Designing an antibody Fv against glutathione peroxidase

The target is a protein annotated as glutathione peroxidase, possibly a single domain of it. The modelled binding site spans strands and loops, mixing valines and methionines with positively charged arginines and lysines.

Target sequence: MSDTPPDRLSSDPRSPFHNAEAMDRGVGIRFNGVERDNVEEYCISEGWVRVPVGKSKDRRGNPMTMKVKGTVEAWFRSPSAE

Starting design: VH: QVQLQESGPGLVKPSETLSLTCTVSGFSVSDYLLHWVRQAPGKGLEWLGVIFNDGLTNYNTPFTSRLTISVDTSKNQFSLKLSSVTAADTAVYYCARLALDDDDHWGQGTLVTVSS VL: EIVLTQSPDFQSVTPKEKVTITCRASQSVDDRLHWYQQKPDQSPKLLIKHADERASGIPSRFSGSGSGTDFTLTINSLEAEDAATYYCQQSDDLPITFGQGTKLEIK

This is the structural model for those sequences.
């Protein structure tokens, strides 16, 4: 239980849900039963992922993203360092 | 130049499957999200669903049991199948790359009439 | 689902006057709110993207503003060809949703 990813996690370093330790370990994400590798942010308890909208960019050149509701599972790809 | 064009039968019988194809040029279907939107005569715009460039689909709640969106990357096409249609499914159907970082890119729309 | 409520539903307006159409979202969509114009028997045409950015080729009389939940489309000097139905659309959450539309007629 203590070795599970956070309930909500963002890859955006400016997000309050960013977690450098979790990002260093790598996080696998399964959405609606399918593993996804392009997830910018997820929330397990609320049941959504935020994903890029193709190759679209916002006015600042950042990937455009969209929130998609569904079932989210997450796991660490590597064990805790200690 | 970006272009989307819908094709398929304009008349479908009740209880059958409505099937449309969108042919895309000027960009790859694998680079953008692709949407289907419809508009019943005299009514507003109704979003049906999307297929992501990686094959993820999301359908509007009323359609989850009847709607399938798929892509054929080799033909640069994506398609719509709506099963068990009724007269309530009579509408103009649009394929679109919705506005995010560029100008809008909609097909011209195709009227599909559901009638005996 | 994010509900977008436009106001007014219908407006009859004299040429050269200023028109304001509002769109209220049931929850924040940040700046991911877009405006479309649709004339009879035509596809929707993008006017404003990301709340306030004019699409390519759109006349400067069209402008957008707002963020979060309250958004406005403004036509500063209405022209006869602006008679159309206008829709707001959000792209922050799936399902994509549209406002119910605002029909604009010219007197």
């Amino acid at each position: 239980m203590s070795d599970t990813p956070p309930d909500r996690l963002s890859s955006d370093p400016r997000s309050p849900f960013h977690n450098a330790e979790a990002m260093d370990r790598g996080v696998g994400i399964r959405f609606n039963g399918v593993e996804r590798d392009n997830v910018e942010e997820y929330c397990i308890s609320e049941g959504w992922v935020r994903v890029p909208v193709g190759k679209s960019k916002d006015r600042r050149g950042n990937p455009m993203t969209m929130k998609v509701k569904g079932t989210v599972e997450a796991w660490f790809r590597s064990p805790s360092a200690e | 130049q970006v272009q989307l064009q819908e094709s398929g039968p304009g008349l479908v019988k009740p209880s059958e499957t409505l099937s449309l194809t969108c042919t895309v040029s000027g960009f790859s279907v694998s680079d953008y999200l692709l949407h289907w939107v419809r508009q019943a005569p005299g009514k507003g715009l109704e979003w049906l669903g999307v297929i992501f460039n990686d094959g993820l689909t999301n359908y509007n709640t009323p359609f989850t049991s009847r709607l399938t969106i798929s892509v054929d990357t080799s033909k640069n096409q994506f398609s719509l199948k709506l099963s068990s249609v009724t007269a309530a499914d009579t509408a103009v159907y649009y394929c679109a790359r919705l506005a995010l970082d560029d100008d809008d890119h909609w097909g011209q729309g195709t009227l599909v009439t559901v009638s005996s | 689902e994010i509900v977008l409520t436009q106001s007014p539903d219908f407006q009859s307006v004299t040429p050269k006057e200023k028109v304001t159409i509002t769109c209220r979202a049931s929850q924040s969509v940040d700046d991911r709110l877009h405006w479309y114009q649709q004339k009879p028997d035509q596809s929707p045409k993008l006017l404003i993207k990301h709340a306030d950015e004019r699409a390519s080729g759109i006349p400067s009389r069209f402008s957008g503003s707002g963020s979060g939940t309250d958004f406005t489309l403004t036509i500063n000097s209405l022209e006869a060809e602006d008679a159309a139905t206008y829709y707001c659309q959000q792209s922050d959450d799936l399902p994509i949703t549209f406002g119910q539309g605002t029909k604009l007629e010219i007197k």

All structures and binding effects here are predicted by computation, and none is measured. Numbering runs sequentially along each chain rather than by an antibody scheme. Binder residues are marked VH or VL, and unmarked residues belong to the target.

Which way does predicted binding move with VH Asp54 to Gly, VH Asp101 to Pro and VL Arg32 to Asn? It hardly moves, so the starting design stays. VH position 54 loses its salt bridge to Arg36, and VH position 101 trades a hydrogen bond to the Lys57 backbone for packing on Lys57, Asp58 and Met64. VL position 32 loses contact with Met64 and Thr65, and VL Asp92 releases Arg50 and Lys67. Removing the positive VL Arg32 from beside Arg50 may offset these losses.

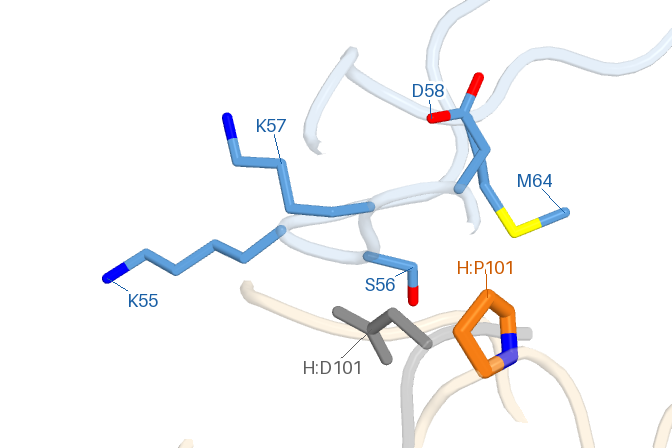
VH Asp101 to Pro, with the old side chain gray, the new one orange, and target residues including Lys57, Asp58 and Met64 blue. Here and below, any dashes link polar atoms that lie close in one sampled model; the text goes by what most predictions agree on, which may be fewer bonds.

Would VH Asp54 to Asn alone be a gain or a loss for binding? A predicted loss. This CDR-H2 aspartate pairs with Arg36, and the variant cannot be placed reliably on the target. Asparagine is similar in size but neutral, which points to the missing charge.

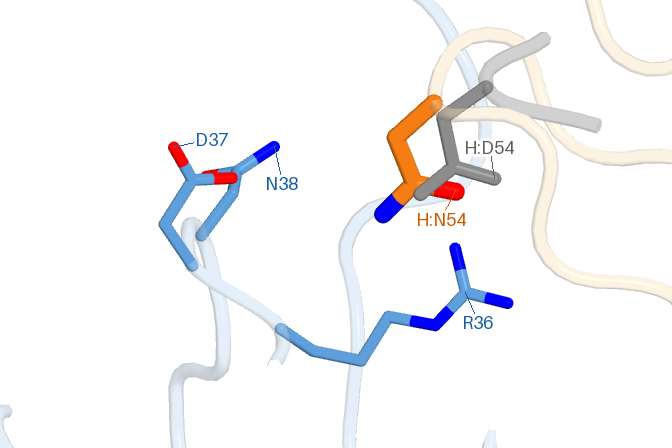
VH Asp54 to Asn beside target Arg36, Asp37 and Asn38.

Which is expected to bind more tightly, the VL Glu53 to Val variant or the best design so far? Neither; they look equivalent, and the mutation is not kept. Both side chains only graze Arg59 from CDR-L2, so there is probably little to lose.

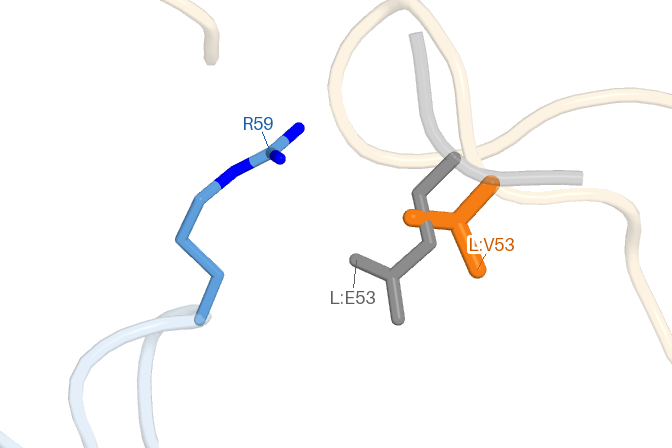
VL Glu53 to Val near target Arg59.

If you tried VH Phe52 to Lys, VL His50 to Val and VL Glu53 to Tyr, what would you anticipate? A decline in predicted binding. VH Phe52 originally rests against Val51 and Val68, while VL His50 meets Met64 and has a backbone hydrogen bond with Arg59. Lysine seems ill suited to those valines, but with combined mutations and no dependable structure, the cause is unresolved.

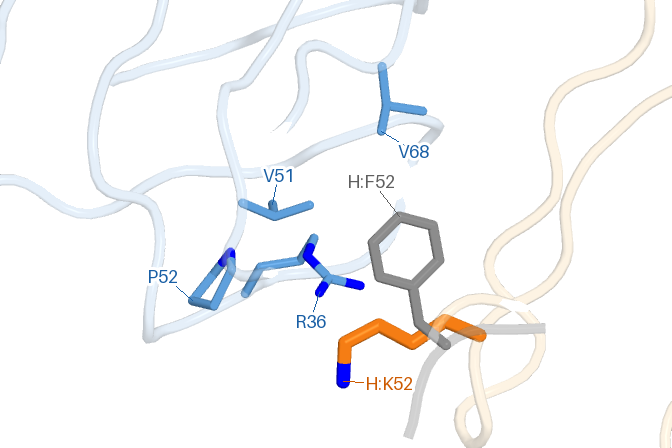
VH Phe52 to Lys with target Arg36, Val51 and Val68.

In which direction does VH Asp101 to Leu send modelled binding? Downward. This CDR-H3 aspartate lies against Ser56 and Lys57 and hydrogen-bonds to the latter's backbone. The new contacts are uncertain, but a leucine side chain offers neither that bond nor a charge to complement the basic loop.

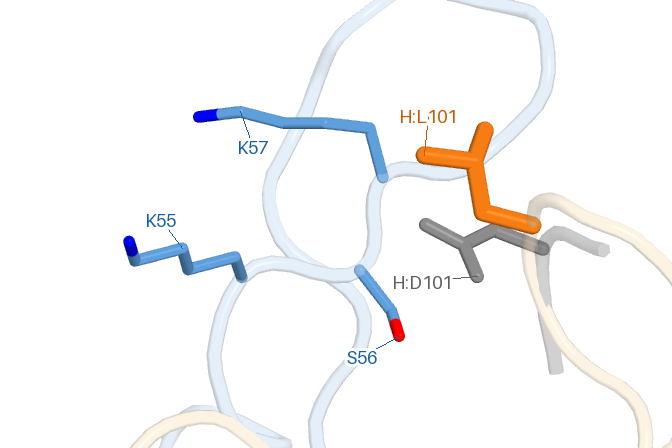
VH Asp101 to Leu beside target Lys55, Ser56 and Lys57.

Is VL Ile96 to Arg a gain or a loss? A loss in computed binding. The CDR-L3 isoleucine makes a nonpolar contact with Met66. No clear arrangement emerges for the variant, though a long, positive side chain plausibly suits neither methionine nor its basic surroundings.

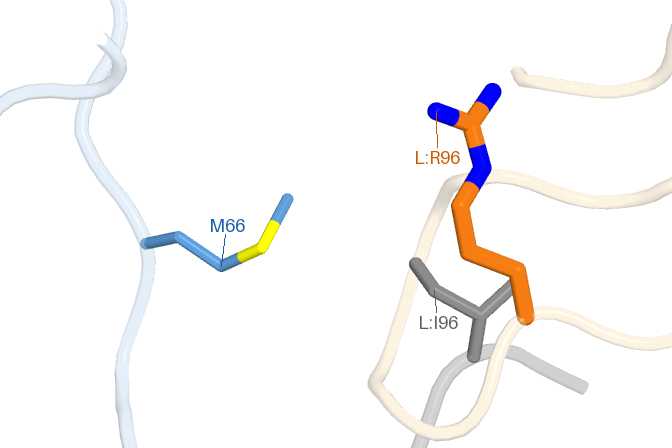
VL Ile96 to Arg beside target Met66.

Between the VH Asp101 to Ile variant and the best design so far, which has tighter predicted binding? The best design so far. The variant's placement is unreliable, but like leucine, isoleucine probably cannot replace the aspartate's polar fit against Ser56 and Lys57.

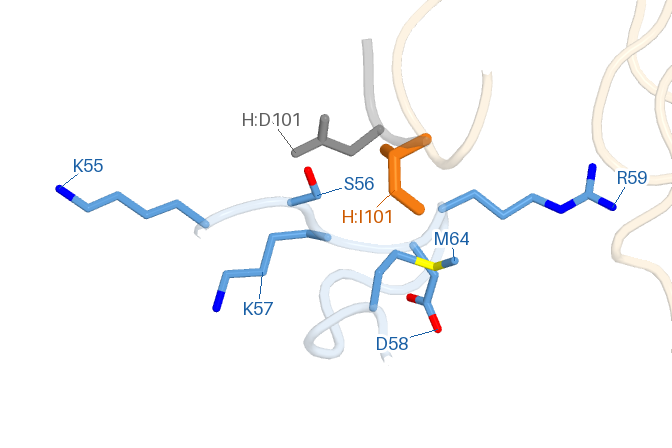
VH Asp101 to Ile with target Lys55 through Arg59 and Met64.

What would you expect from combining VH Phe52 to Ala, VH Asp54 to Asn and VH Asn58 to Phe? A large decline in predicted binding, with no trustworthy structure. These CDR-H2 mutations remove the ring against Val51 and Val68 and the charge facing Arg36, and add bulk where asparagine skimmed Val68 and Lys69. VH Asp54 to Asn is unfavorable alone, and the other mutations appear to add to the cost.

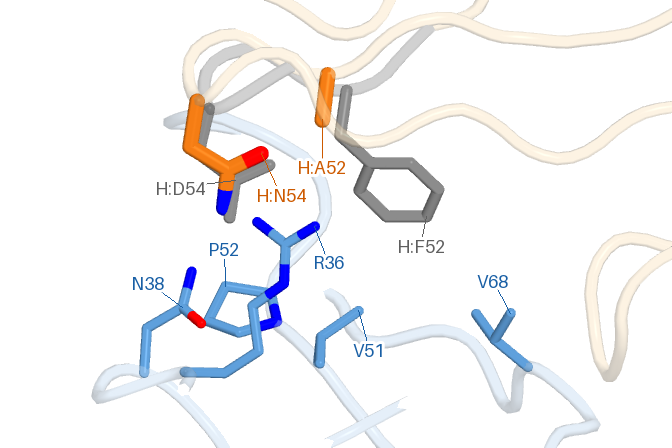
VH Phe52 to Ala and VH Asp54 to Asn, laid onto the earlier design's pose, near target Arg36, Val51 and Val68.

Which way does computed binding go with VH Phe52 to Ile, VL Asp52 to Gln and VL Ser91 to Met? It deteriorates. Isoleucine only brushes the valines that the ring packed against, and glutamine loses the aspartate's salt bridge to Arg59. Methionine finds no stable partner where serine grazed Thr65 and Met66, and VH Leu100 loses its packing on Val53. Any of these changes could contribute.

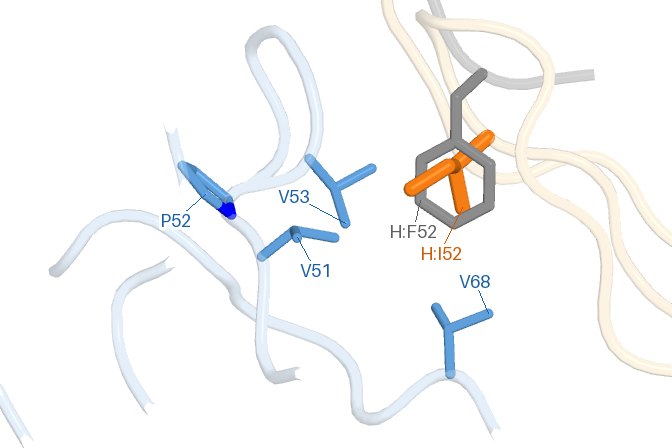
VH Phe52 to Ile among target Val51, Val53 and Val68.

Would VL Ser91 to Gly be a gain or a loss for predicted binding? Neither one, so the starting design still stands. Both residues sit at the fringe of Thr65 and Met66, suggesting that the hydroxyl contributes little. New packing of VH Tyr32 on Lys55 brings no evident benefit.

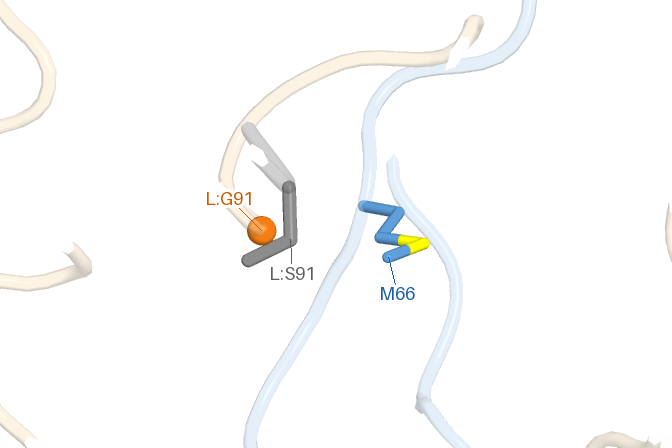
VL Ser91 to Gly near target Met66.

Which is modelled to bind more tightly, the VH Asn53 to Asp variant or the best design so far? The variant, which is carried forward. The contacts do not explain this: either residue only grazes Gly54, and VH Phe52 loses its packing on Val68. General attraction to the positive site is one possibility.

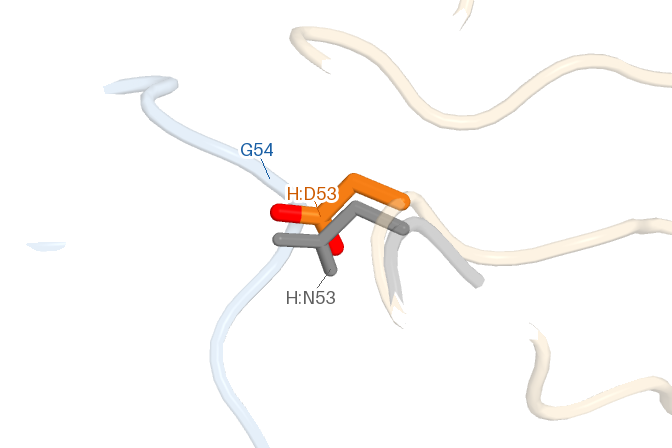
VH Asn53 to Asp near target Gly54.

If you tried VH Asp54 to Asn in this new background, what would you anticipate? A predicted decline. The salt bridge to Arg36 fades to a glancing contact, although VH Tyr32 gains packing on Lys55 and VH Phe52 on Val68. The neighboring VH Asp53 apparently does not compensate here.

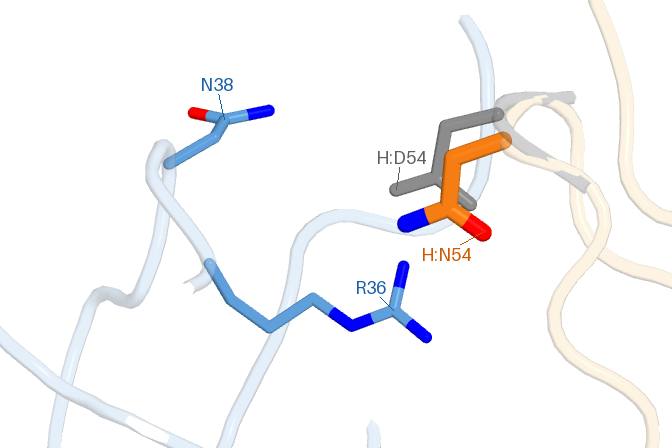
VH Asp54 to Asn with target Arg36 and Asn38.

In which direction does VH Phe52 to Tyr shift expected binding? Downward. The ring moves from Val51 to Val68, VL Leu94 loses its packing on Val68, and both VL Asp92 and VL Leu94 lose backbone hydrogen bonds with Lys67. VL Asp92 gains a backbone hydrogen bond with Arg50, but overall the added hydroxyl seems to unsettle CDR-L3.

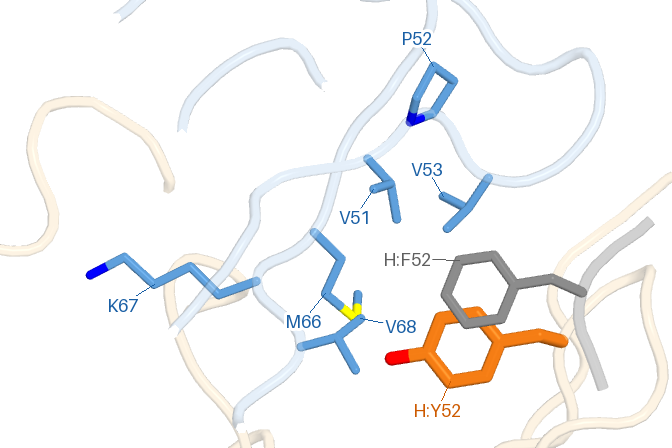
VH Phe52 to Tyr with target Val51, Lys67 and Val68.

Is VH Leu100 to Lys a gain or a loss? A gain in predicted binding, and it is kept. In the best design so far, this CDR-H3 leucine only skims Val53, Ser56 and Met66. Lysine packs against Met64, perhaps because its long, flexible chain reaches further, although VH Leu56 loses its packing on Arg36.

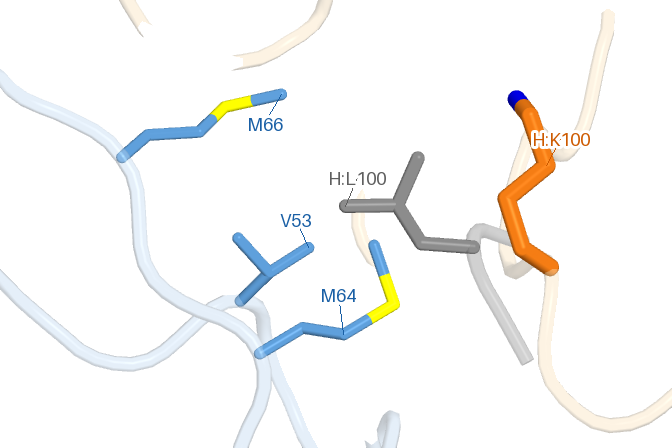
VH Leu100 to Lys near target Val53, Met64 and Met66.

Comparing VH Asp101 to Asn with the best design so far, which is predicted to bind more tightly? The best design so far, by a wide margin. Here aspartate rests on Ser56, whereas asparagine packs on Lys57 and hydrogen-bonds to its backbone, and VL His50 loses its packing on Met64. These contacts hardly explain so large a drop, making the lost negative charge a likely factor.

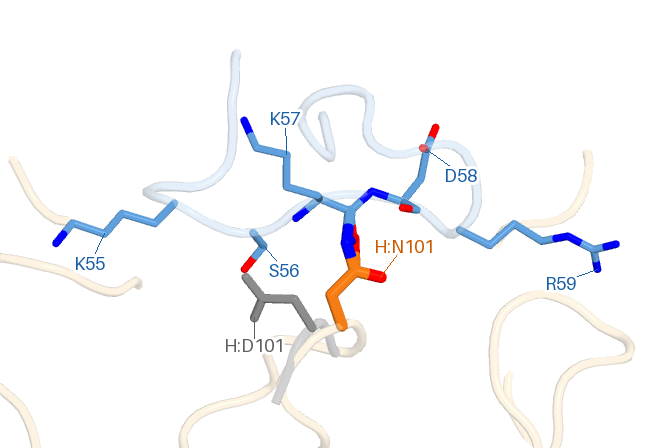
VH Asp101 to Asn beside target Lys55 through Arg59.

What outcome would you expect from VH Asn58 to Met? Essentially no change in computed binding, so asparagine stays. Methionine turns a marginal contact with Val68 into proper packing, but an extra contact need not bring a net benefit.

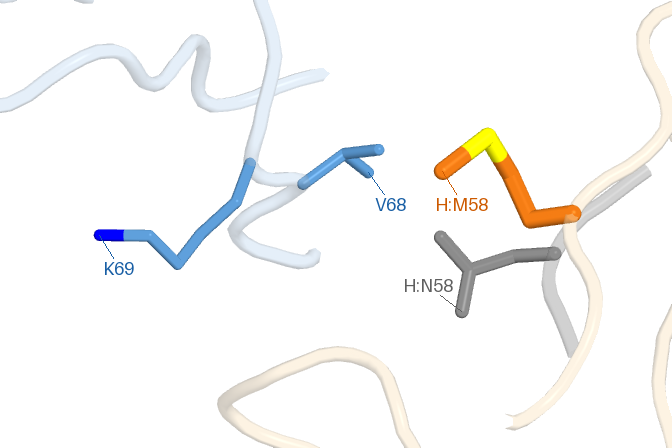
VH Asn58 to Met near target Val68 and Lys69.

Which way does predicted binding move with VH Leu33 to Ala, VH Asp54 to Pro and VL Asp93 to Glu? Upward, and all three are kept. The CDR-H1 alanine still meets Val53, and the CDR-L3 glutamate retains the packing and salt bridge with Lys67. Proline gives up Arg36, which pairs with VH Asp53 in this design, possibly making that loss affordable. VH Asp31 gains packing and a backbone hydrogen bond with Lys55, and VH Phe52 reaches Val53, while VH Lys100 and VL His50 lose their packing on Met64. No single mutation can take the credit.

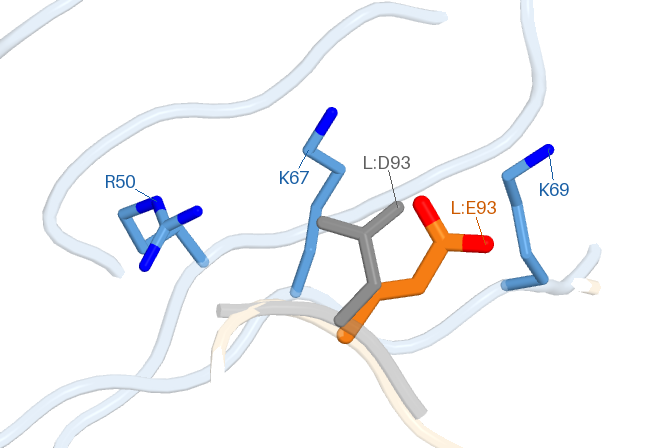
VL Asp93 to Glu with target Arg50, Lys67 and Lys69.

Would VH Asn58 to Asp be a gain or a loss for modelled binding? Neither, and it is not adopted. A faint contact with Val68 disappears, and Arg36 loses its salt bridge with VH Asp53 while gaining packing from VH Leu56. Extra negative charge does not seem to help everywhere.

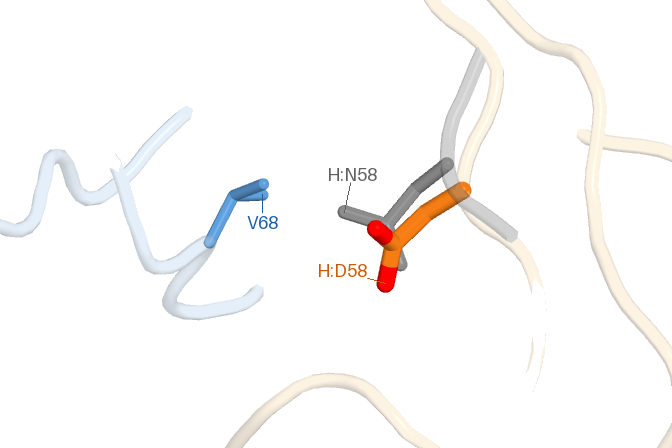
VH Asn58 to Asp near target Val68.

The overall best design carries VH Leu33 to Ala, VH Asn53 to Asp, VH Asp54 to Pro, VH Leu100 to Lys and VL Asp93 to Glu. It is predicted to bind far better than the start, with a confidently modelled interface.

Final design: VH: QVQLQESGPGLVKPSETLSLTCTVSGFSVSDYALHWVRQAPGKGLEWLGVIFDPGLTNYNTPFTSRLTISVDTSKNQFSLKLSSVTAADTAVYYCARLAKDDDDHWGQGTLVTVSS VL: EIVLTQSPDFQSVTPKEKVTITCRASQSVDDRLHWYQQKPDQSPKLLIKHADERASGIPSRFSGSGSGTDFTLTINSLEAEDAATYYCQQSDELPITFGQGTKLEIK

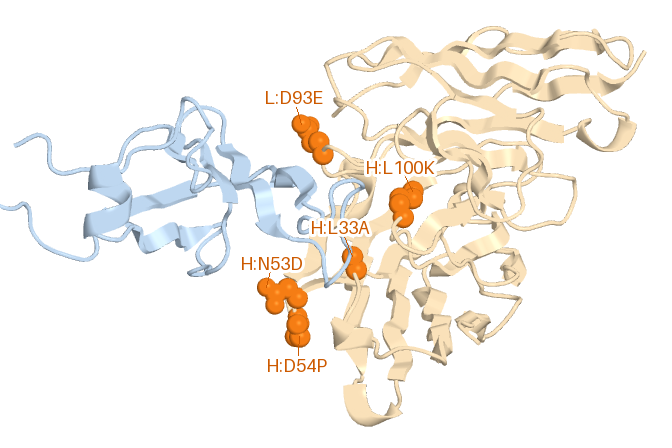
The whole final complex, with the target pale blue, the binder pale orange, and side chains that differ from the start as orange spheres.

The predictions favor acidic side chains placed opposite the target's positive ones: VH Asp31 at Lys55, VH Asp53 at Arg36, VL Asp31 and VL Asp52 at Arg59, VL Asp92 at Arg50, and VL Glu93 at Lys67. VH position 101, beside Ser56 and Lys57, prefers aspartate to leucine, isoleucine or asparagine, while proline is tolerated in the one combination tried.

The favored design covers the nonpolar patch with VH Phe52 on Val51 and Val53, VH Ala33 on Val53, VL Leu94 on Met66 and Val68, and VL Ile96 on Met66. Backbone hydrogen bonds tie CDR-L3 to Lys67 and VL His50 to Arg59. The predictions argue against replacing VH Phe52, even with tyrosine, putting arginine at VL position 96, or using asparagine at VH position 54. Location appears to matter more than net charge, since lysine is favored over leucine at VH position 100, while an added acid at VH position 58 makes little difference.